# Changing a nanobody against kynureninase

The target is kynureninase from an Acidimicrobiaceae bacterium: MLLDAGMERVYEKSVALSERFIQLSDQQLTTLGFDVRSPRNSDQRGSHVALFHPYAQAVGLALINEQAVIPDFRPPDLLRFGFAPLYTSFADVDATVDRIVDVVEGGGIDRWRDENPLVP

The starting nanobody, numbered sequentially along its chain: QVQLVESGGGLVQAGDSLRLSCAASGRTFSIALMAWFRQAPGKEREFVAAIIWDSGSTYYADSVRGRFTISKDNAKNTVNLRMNSLKSEDTAIYYCAAIVRDPGGSFIVLRGKKYWGQGTQVTVSS

Folding the sequences together gives this model.
Amino acid sequence: MLLDAGMERVYEKSVALSERFIQLSDQQLTTLGFDVRSPRNSDQRGSHVALFHPYAQAVGLALINEQAVIPDFRPPDLLRFGFAPLYTSFADVDATVDRIVDVVEGGGIDRWRDENPLVP
Amino acid sequence: QVQLVESGGGLVQAGDSLRLSCAASGRTFSIALMAWFRQAPGKEREFVAAIIWDSGSTYYADSVRGRFTISKDNAKNTVNLRMNSLKSEDTAIYYCAAIVRDPGGSFIVLRGKKYWGQGTQVTVSS
Repeated sequence: MLLDAGMERVYEKSVALSERFIQLSDQQLTTLGFDVRSPRNSDQRGSHVALFHPYAQAVGLALINEQAVIPDFRPPDLLRFGFAPLYTSFADVDATVDRIVDVVEGGGIDRWRDENPLVP
Repeated sequence: QVQLVESGGGLVQAGDSLRLSCAASGRTFSIALMAWFRQAPGKEREFVAAIIWDSGSTYYADSVRGRFTISKDNAKNTVNLRMNSLKSEDTAIYYCAAIVRDPGGSFIVLRGKKYWGQGTQVTVSS
């Protein structure tokens, strides 16, 4: 019974973390070319949130190398962010969004996209 | 703390293949990512490839995409870099790196550590 209540609280925090990330993404990242691609209904998504960006790998590399944020890259254009409820605070979610903004506004895409683009 | 040891470097001809390995030891259960960087003479250290330990997701610098393949061996805590179609521009010291964080989550704003190996020389003669 107490274990069941404890697991329910962990699940509730997991949902809350991802919902906060989605909300902040909508507020701060849409104008930077991101789009939330995970289901917005928490019953239909796992604990990760997928963001689309046309330069997703460059964003991921900039985050890993410059900002110590480690998303999963799903080619060609998705980054997935997972927030483990036992180890993640809500402030960590806010900082993740801030670091995405910093990378993009600071020219990180240009630093990390290829030197051999596929141009028509 | 984590120790990283690279191996597999050497002198090869352009067009040849080479395989680098990096073995991690110490407190390896918290490794979030392993990566390869390289530094050519007179240049800044640059990113080559990375692999996310839990998911196996990979990243590649555009200059090596399609030619280099990063892979991991979970049982040995080893990351490998298979380098095909080597060019003289690939000549560099190759460094293994690891990022250590709390298990099971995205790496968030951090006070953790990036660890580096001592490097292994790769020389590609034209």

All structures and binding outcomes here are computed, and none is measured.

1. Does the L33P candidate show enhanced predicted affinity over the starting design? No, it is greatly diminished. In the binder's CDR1, L33 rests against target I64, whereas the proline version cannot be placed reliably on the target. Proline restricts the backbone and lacks an amide hydrogen, so it may distort the loop as well as remove a hydrophobic contact.

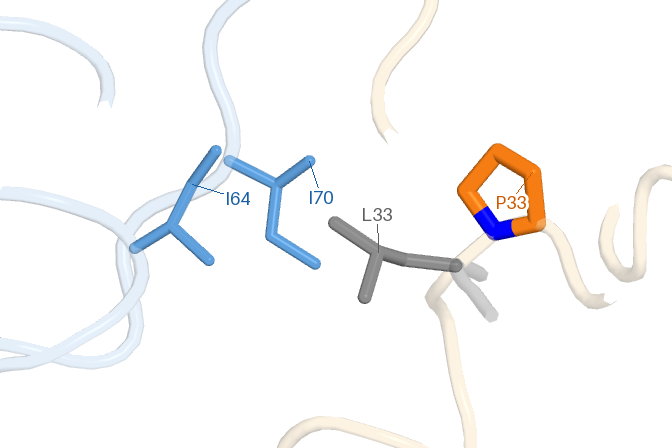
L33P near target I64 and I70, with the old side chain gray, the new one orange and target residues blue. In every panel, a dashed line is a polar contact in that particular model; the text follows the consensus of the predictions, so the two can differ.

2. In the model, does S106L tighten or loosen the complex? It loosens it. The binder's S106, in CDR3, only grazes target G82, and with leucine there, no dependable binding arrangement emerges. Light contact need not mean spare room, and this site may be too confined for a bulky side chain.

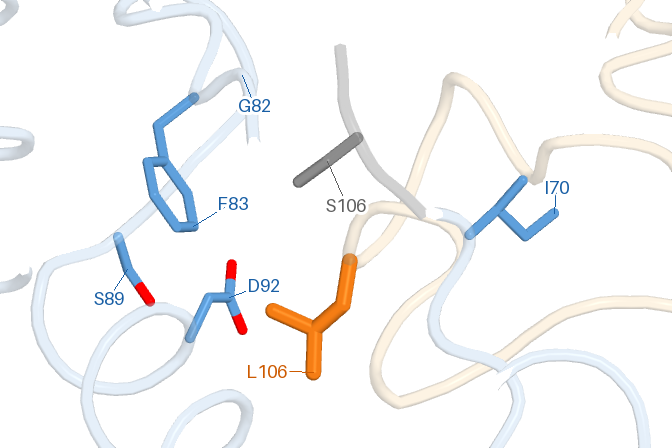
S106L laid onto the earlier pose, near target G82, F83 and D92.

3. Is the L110F candidate predicted to be the better binder? Yes, and it becomes the current lead. In CDR3, L110 scarcely reaches target A68 and R99. Phenylalanine lies against target A68 and I70, and its backbone hydrogen-bonds to that of A68. The broad ring plausibly covers this nonpolar patch better and helps align the backbones.

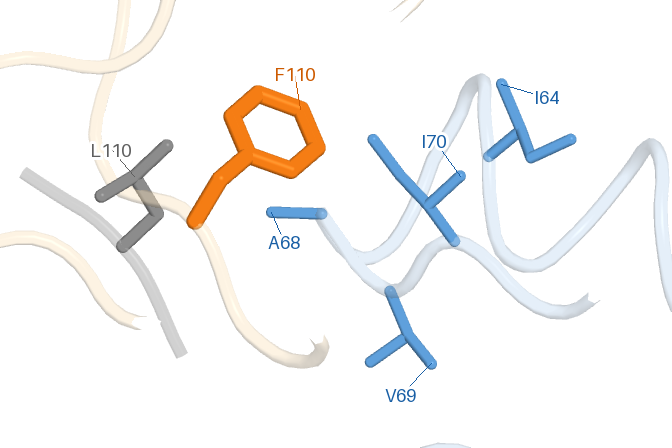
L110F beside target A68, V69 and I70.

4. Does S57T/Y59N enhance predicted affinity over the current lead? No, it falls sharply, and the binder's placement becomes uncertain. In CDR2, S57 touches target D72 and hydrogen-bonds to the F73 backbone. Binder Y59 nestles among target Q57, G60, L61, I64 and F73 and hydrogen-bonds to the P71 backbone. Asparagine probably cannot fill that space, though either change could be responsible.

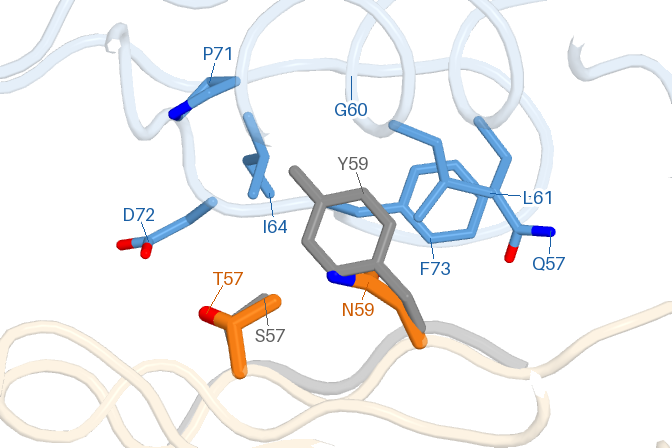
S57T/Y59N laid onto the earlier pose, with target L61, I64, P71, D72 and F73.

5. Does I108V/F110I tighten or loosen the modelled complex? Neither; it is about the same, so the current lead stays. In CDR3, I108 contacts target V69, F81 and F83, while valine meets G82, F83 and T96, keeping the backbone bond to I70. Binder I110 preserves phenylalanine's contacts, and binder L33 gains target I70. Together, these branched hydrophobic residues seem to be adequate substitutes, suggesting that position 110 does not require a ring.

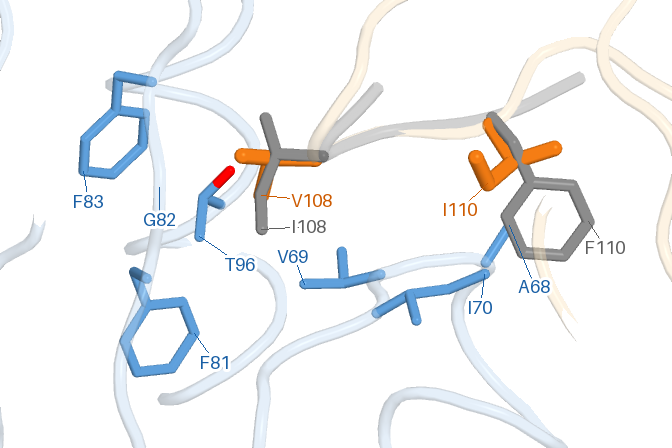
I108V/F110I among target A68, I70, F81, F83 and T96.

6. Is the S106P candidate predicted to bind better? No, it is predicted to be worse. In the current lead, binder S106 now hydrogen-bonds to target D92. Proline still touches D92 but has no donor to offer its carboxylate. The missing bond, or a stiffer CDR3, may account for the decline.

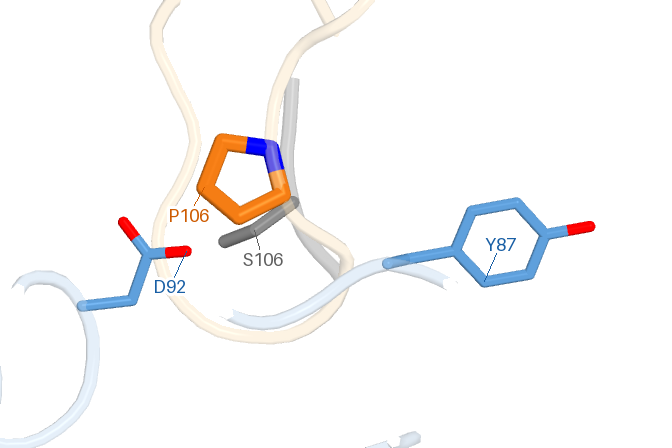
S106P next to target Y87 and D92.

7. Does I108M show enhanced computed affinity over the current lead? No, it is diminished. Methionine keeps the backbone bond to target I70 and the contacts with F81 and F83, while exchanging V69 for packing against I70 and G82. The contacts alone do not explain the result, though a flexible chain may fit this hydrophobic patch less snugly than a branched one.

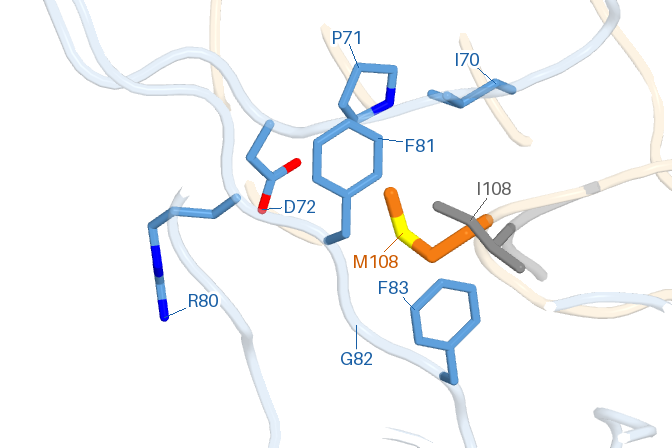
I108M with target I70, F81, G82 and F83.

8. In the model, does L33V/F107Y tighten or loosen the complex? It tightens it, and both changes carry forward. Binder V33 keeps leucine's contact with target I64 and adds I70, while CDR3 residue 107 only brushes target Y87 with either ring. Elsewhere, binder F37 meets target W112, binder I99 meets target I64, and binder K114 hydrogen-bonds to target N65, although binder I108 loses target V69. This suggests a small resettling of the interface that cannot be credited to either change alone.

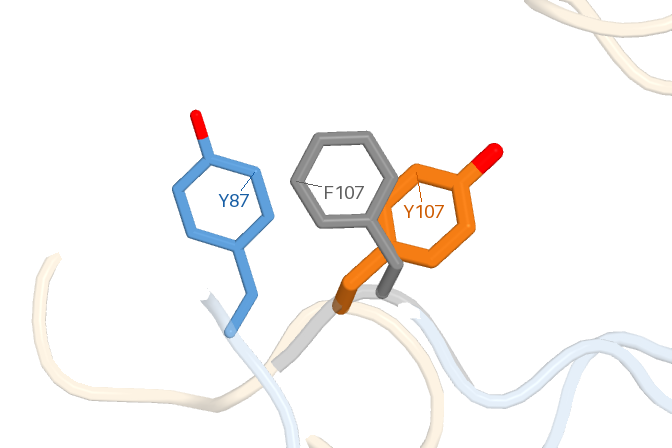
F107Y beside target Y87.

9. Is the Y59H candidate predicted to be the better binder? No, it is predicted to be far worse, with no reliable fit to the target. Histidine is aromatic, but smaller and more polar than tyrosine. It probably cannot both cover the hydrophobic surface of target L61, I64 and F73 and reach the P71 backbone.

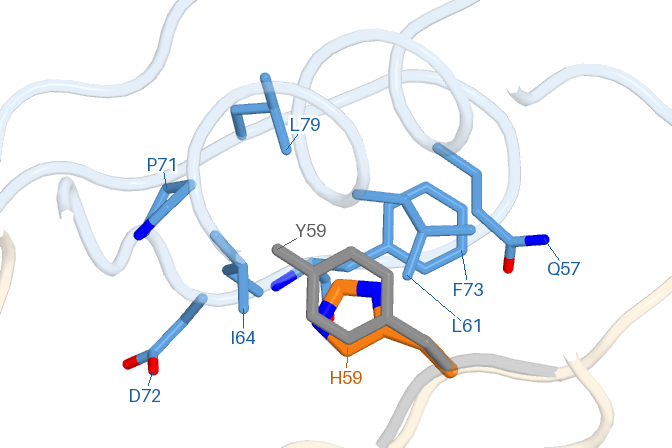
Y59H laid onto the earlier pose, among target L61, I64, P71 and F73.

10. Does Y59F enhance predicted affinity over the current lead? No, it diminishes it. Phenylalanine retains the ring's contacts with target Q57, G60, L61, I64 and F73, but loses the hydrogen bond to P71. A backbone bond gained between binder I108 and target I70 does not make up the difference. Since only the hydroxyl is removed, its bond appears to add something beyond what the ring supplies.

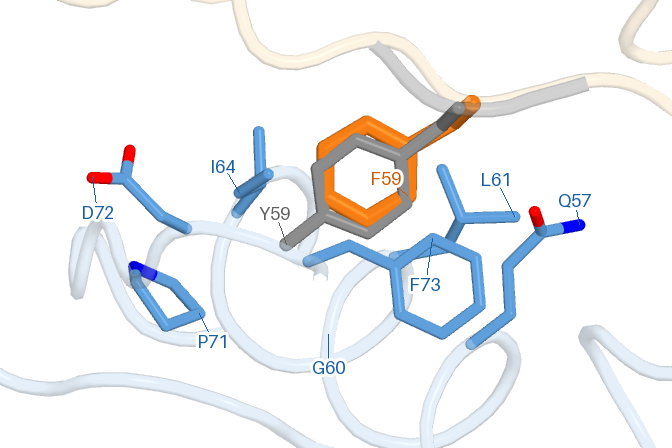
Y59F surrounded by target Q57, G60, L61, I64, P71 and F73.

11. Does S57H tighten or loosen the modelled complex? It loosens it greatly, leaving the binder without a convincing position. Serine is small enough to sit against target D72 while hydrogen-bonding to the F73 backbone. A histidine ring likely crowds this close approach and disrupts the bond.

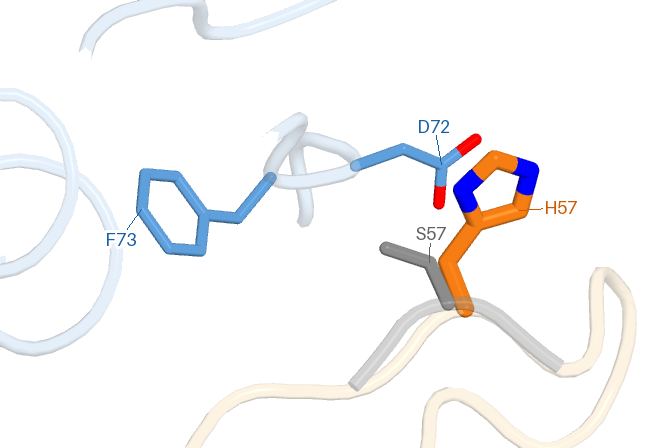
S57H next to target D72 and F73.

12. Is the Y59D/Y107G candidate expected to bind better? No, it is predicted to be far worse, and no trustworthy complex emerges. Aspartate puts a short, charged group where binder Y59 covers target L61, I64 and F73. Glycine removes a ring that only skims target Y87, but may also make CDR3 floppier. The other results at position 59 suggest that Y59D is costly, although this pair does not separate the effects.

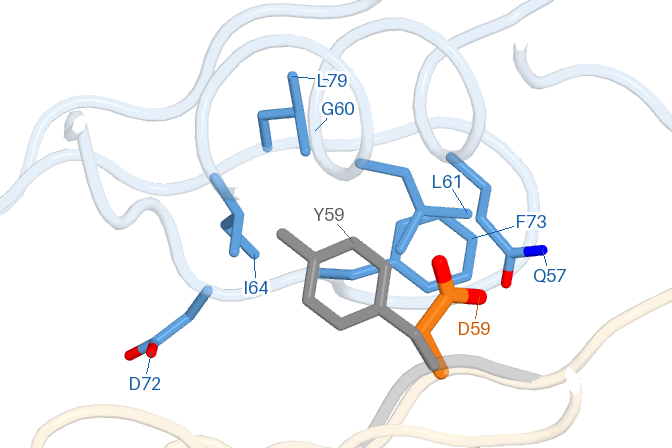
Y59D laid onto the earlier pose, near target L61, I64 and F73.

13. Does I99M show enhanced predicted affinity over the current lead? Yes, and this candidate takes its place. Both side chains touch target I64 from CDR3, so the contact differences lie elsewhere. Binder R111 gains a salt bridge with target D92, and binder I108 gains contact with target V69 and a backbone bond to I70. Binder V33, F37 and V109 lose target I64, W112 and T96, respectively. Methionine's flexibility may let CDR3 settle more favorably.

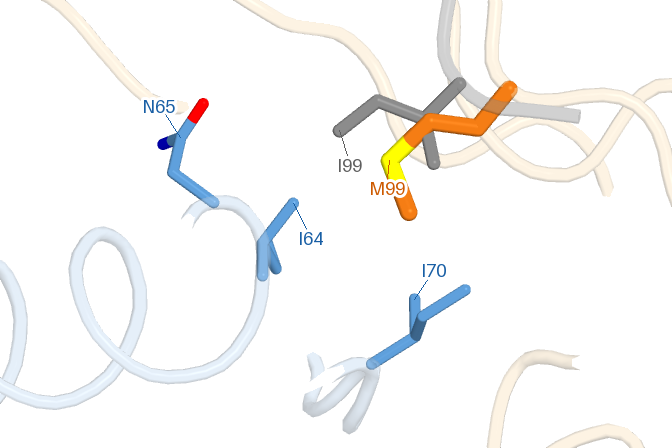
I99M with target I64, N65 and I70.

14. In the model, does S55D/S57L tighten or loosen the complex? It loosens it severely, and the binding arrangement is no longer well defined. In the current lead's CDR2, S55 hydrogen-bonds to target D72, and S57 to the target's F73 backbone. Aspartate would bring a like charge close to D72, while leucine adds bulk and has no hydroxyl. Either or both could do the damage.

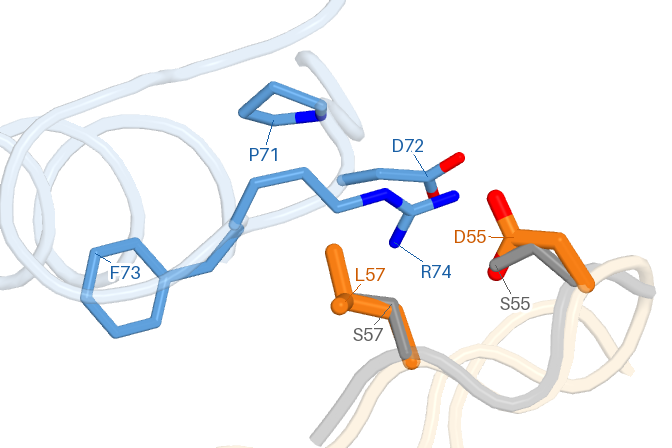
S55D/S57L laid onto the earlier pose, beside target D72, F73 and R74.

15. Is the M99I/S106T candidate predicted to be the better binder? No, it is predicted to be far worse. Binder I99 still touches target I64, and T106 keeps serine's hydrogen bond to target D92 while also pressing against it. Binder V33 regains target I64 and binder K114 bonds to target N65, but binder I108 loses target V69, F81 and its backbone bond to I70. Undoing I99M probably explains part of the drop, and threonine's extra methyl may add to it.

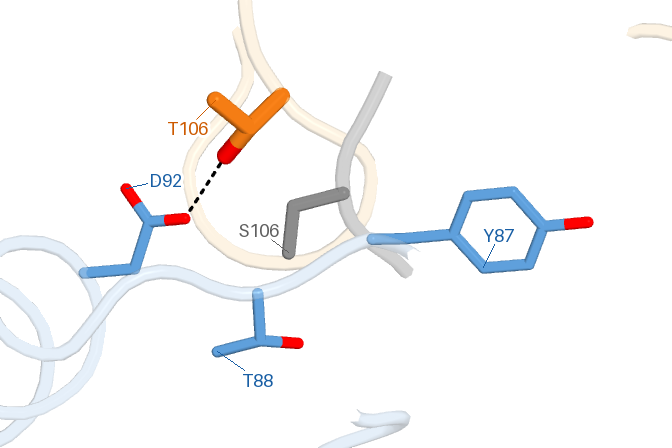
S106T near target Y87, T88 and D92.

The best design overall is candidate 13, which carries L33V/I99M/F107Y/L110F. It has a confidently modelled interface and is predicted to bind far better than the starting nanobody.

Its sequence is: QVQLVESGGGLVQAGDSLRLSCAASGRTFSIAVMAWFRQAPGKEREFVAAIIWDSGSTYYADSVRGRFTISKDNAKNTVNLRMNSLKSEDTAIYYCAAMVRDPGGSYIVFRGKKYWGQGTQVTVSS

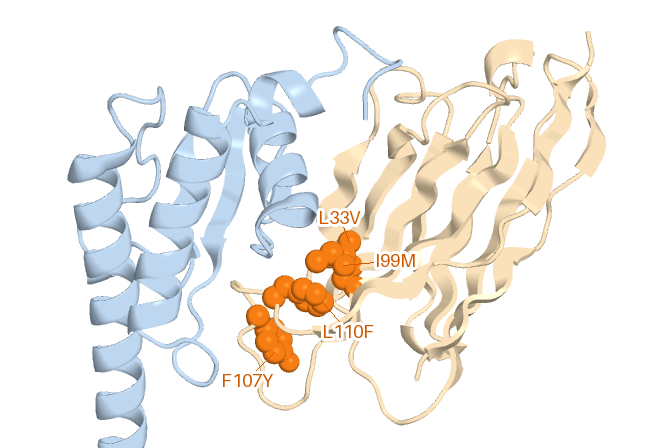
The whole final complex, with the target pale blue, the binder pale orange and side chains that differ from the start as orange spheres.

Against this target, the predictions favor a CDR2 built around Y59, with its ring against target L61, I64 and F73 and its hydroxyl bonded to the P71 backbone. Even phenylalanine falls short there. They also favor keeping the small, polar S55 and S57 beside target D72 and F73. Unchanged framework residues extend the interface, including F47 against target L61 and W112, and Y60 and R65 bonded to target Q57, though their importance is untested.

In CDR3, the predictions favor hydrophobic residues at 108 and 110 whose backbones pair with target I70 and A68. Isoleucine and phenylalanine serve well, and valine with isoleucine is comparable. Methionine is preferred to isoleucine at binder position 99, next to target I64, while binder S106 and R111 offer target D92 a hydrogen bond and an opposite charge. Binder V33 and Y107 are supported only as a pair.

The models argue against proline at binder positions 33 and 106, extra bulk at 57 or 106, methionine at 108 and smaller residues at 59. Negative charge near target D72 is probably also best avoided, although it is tested only alongside another change.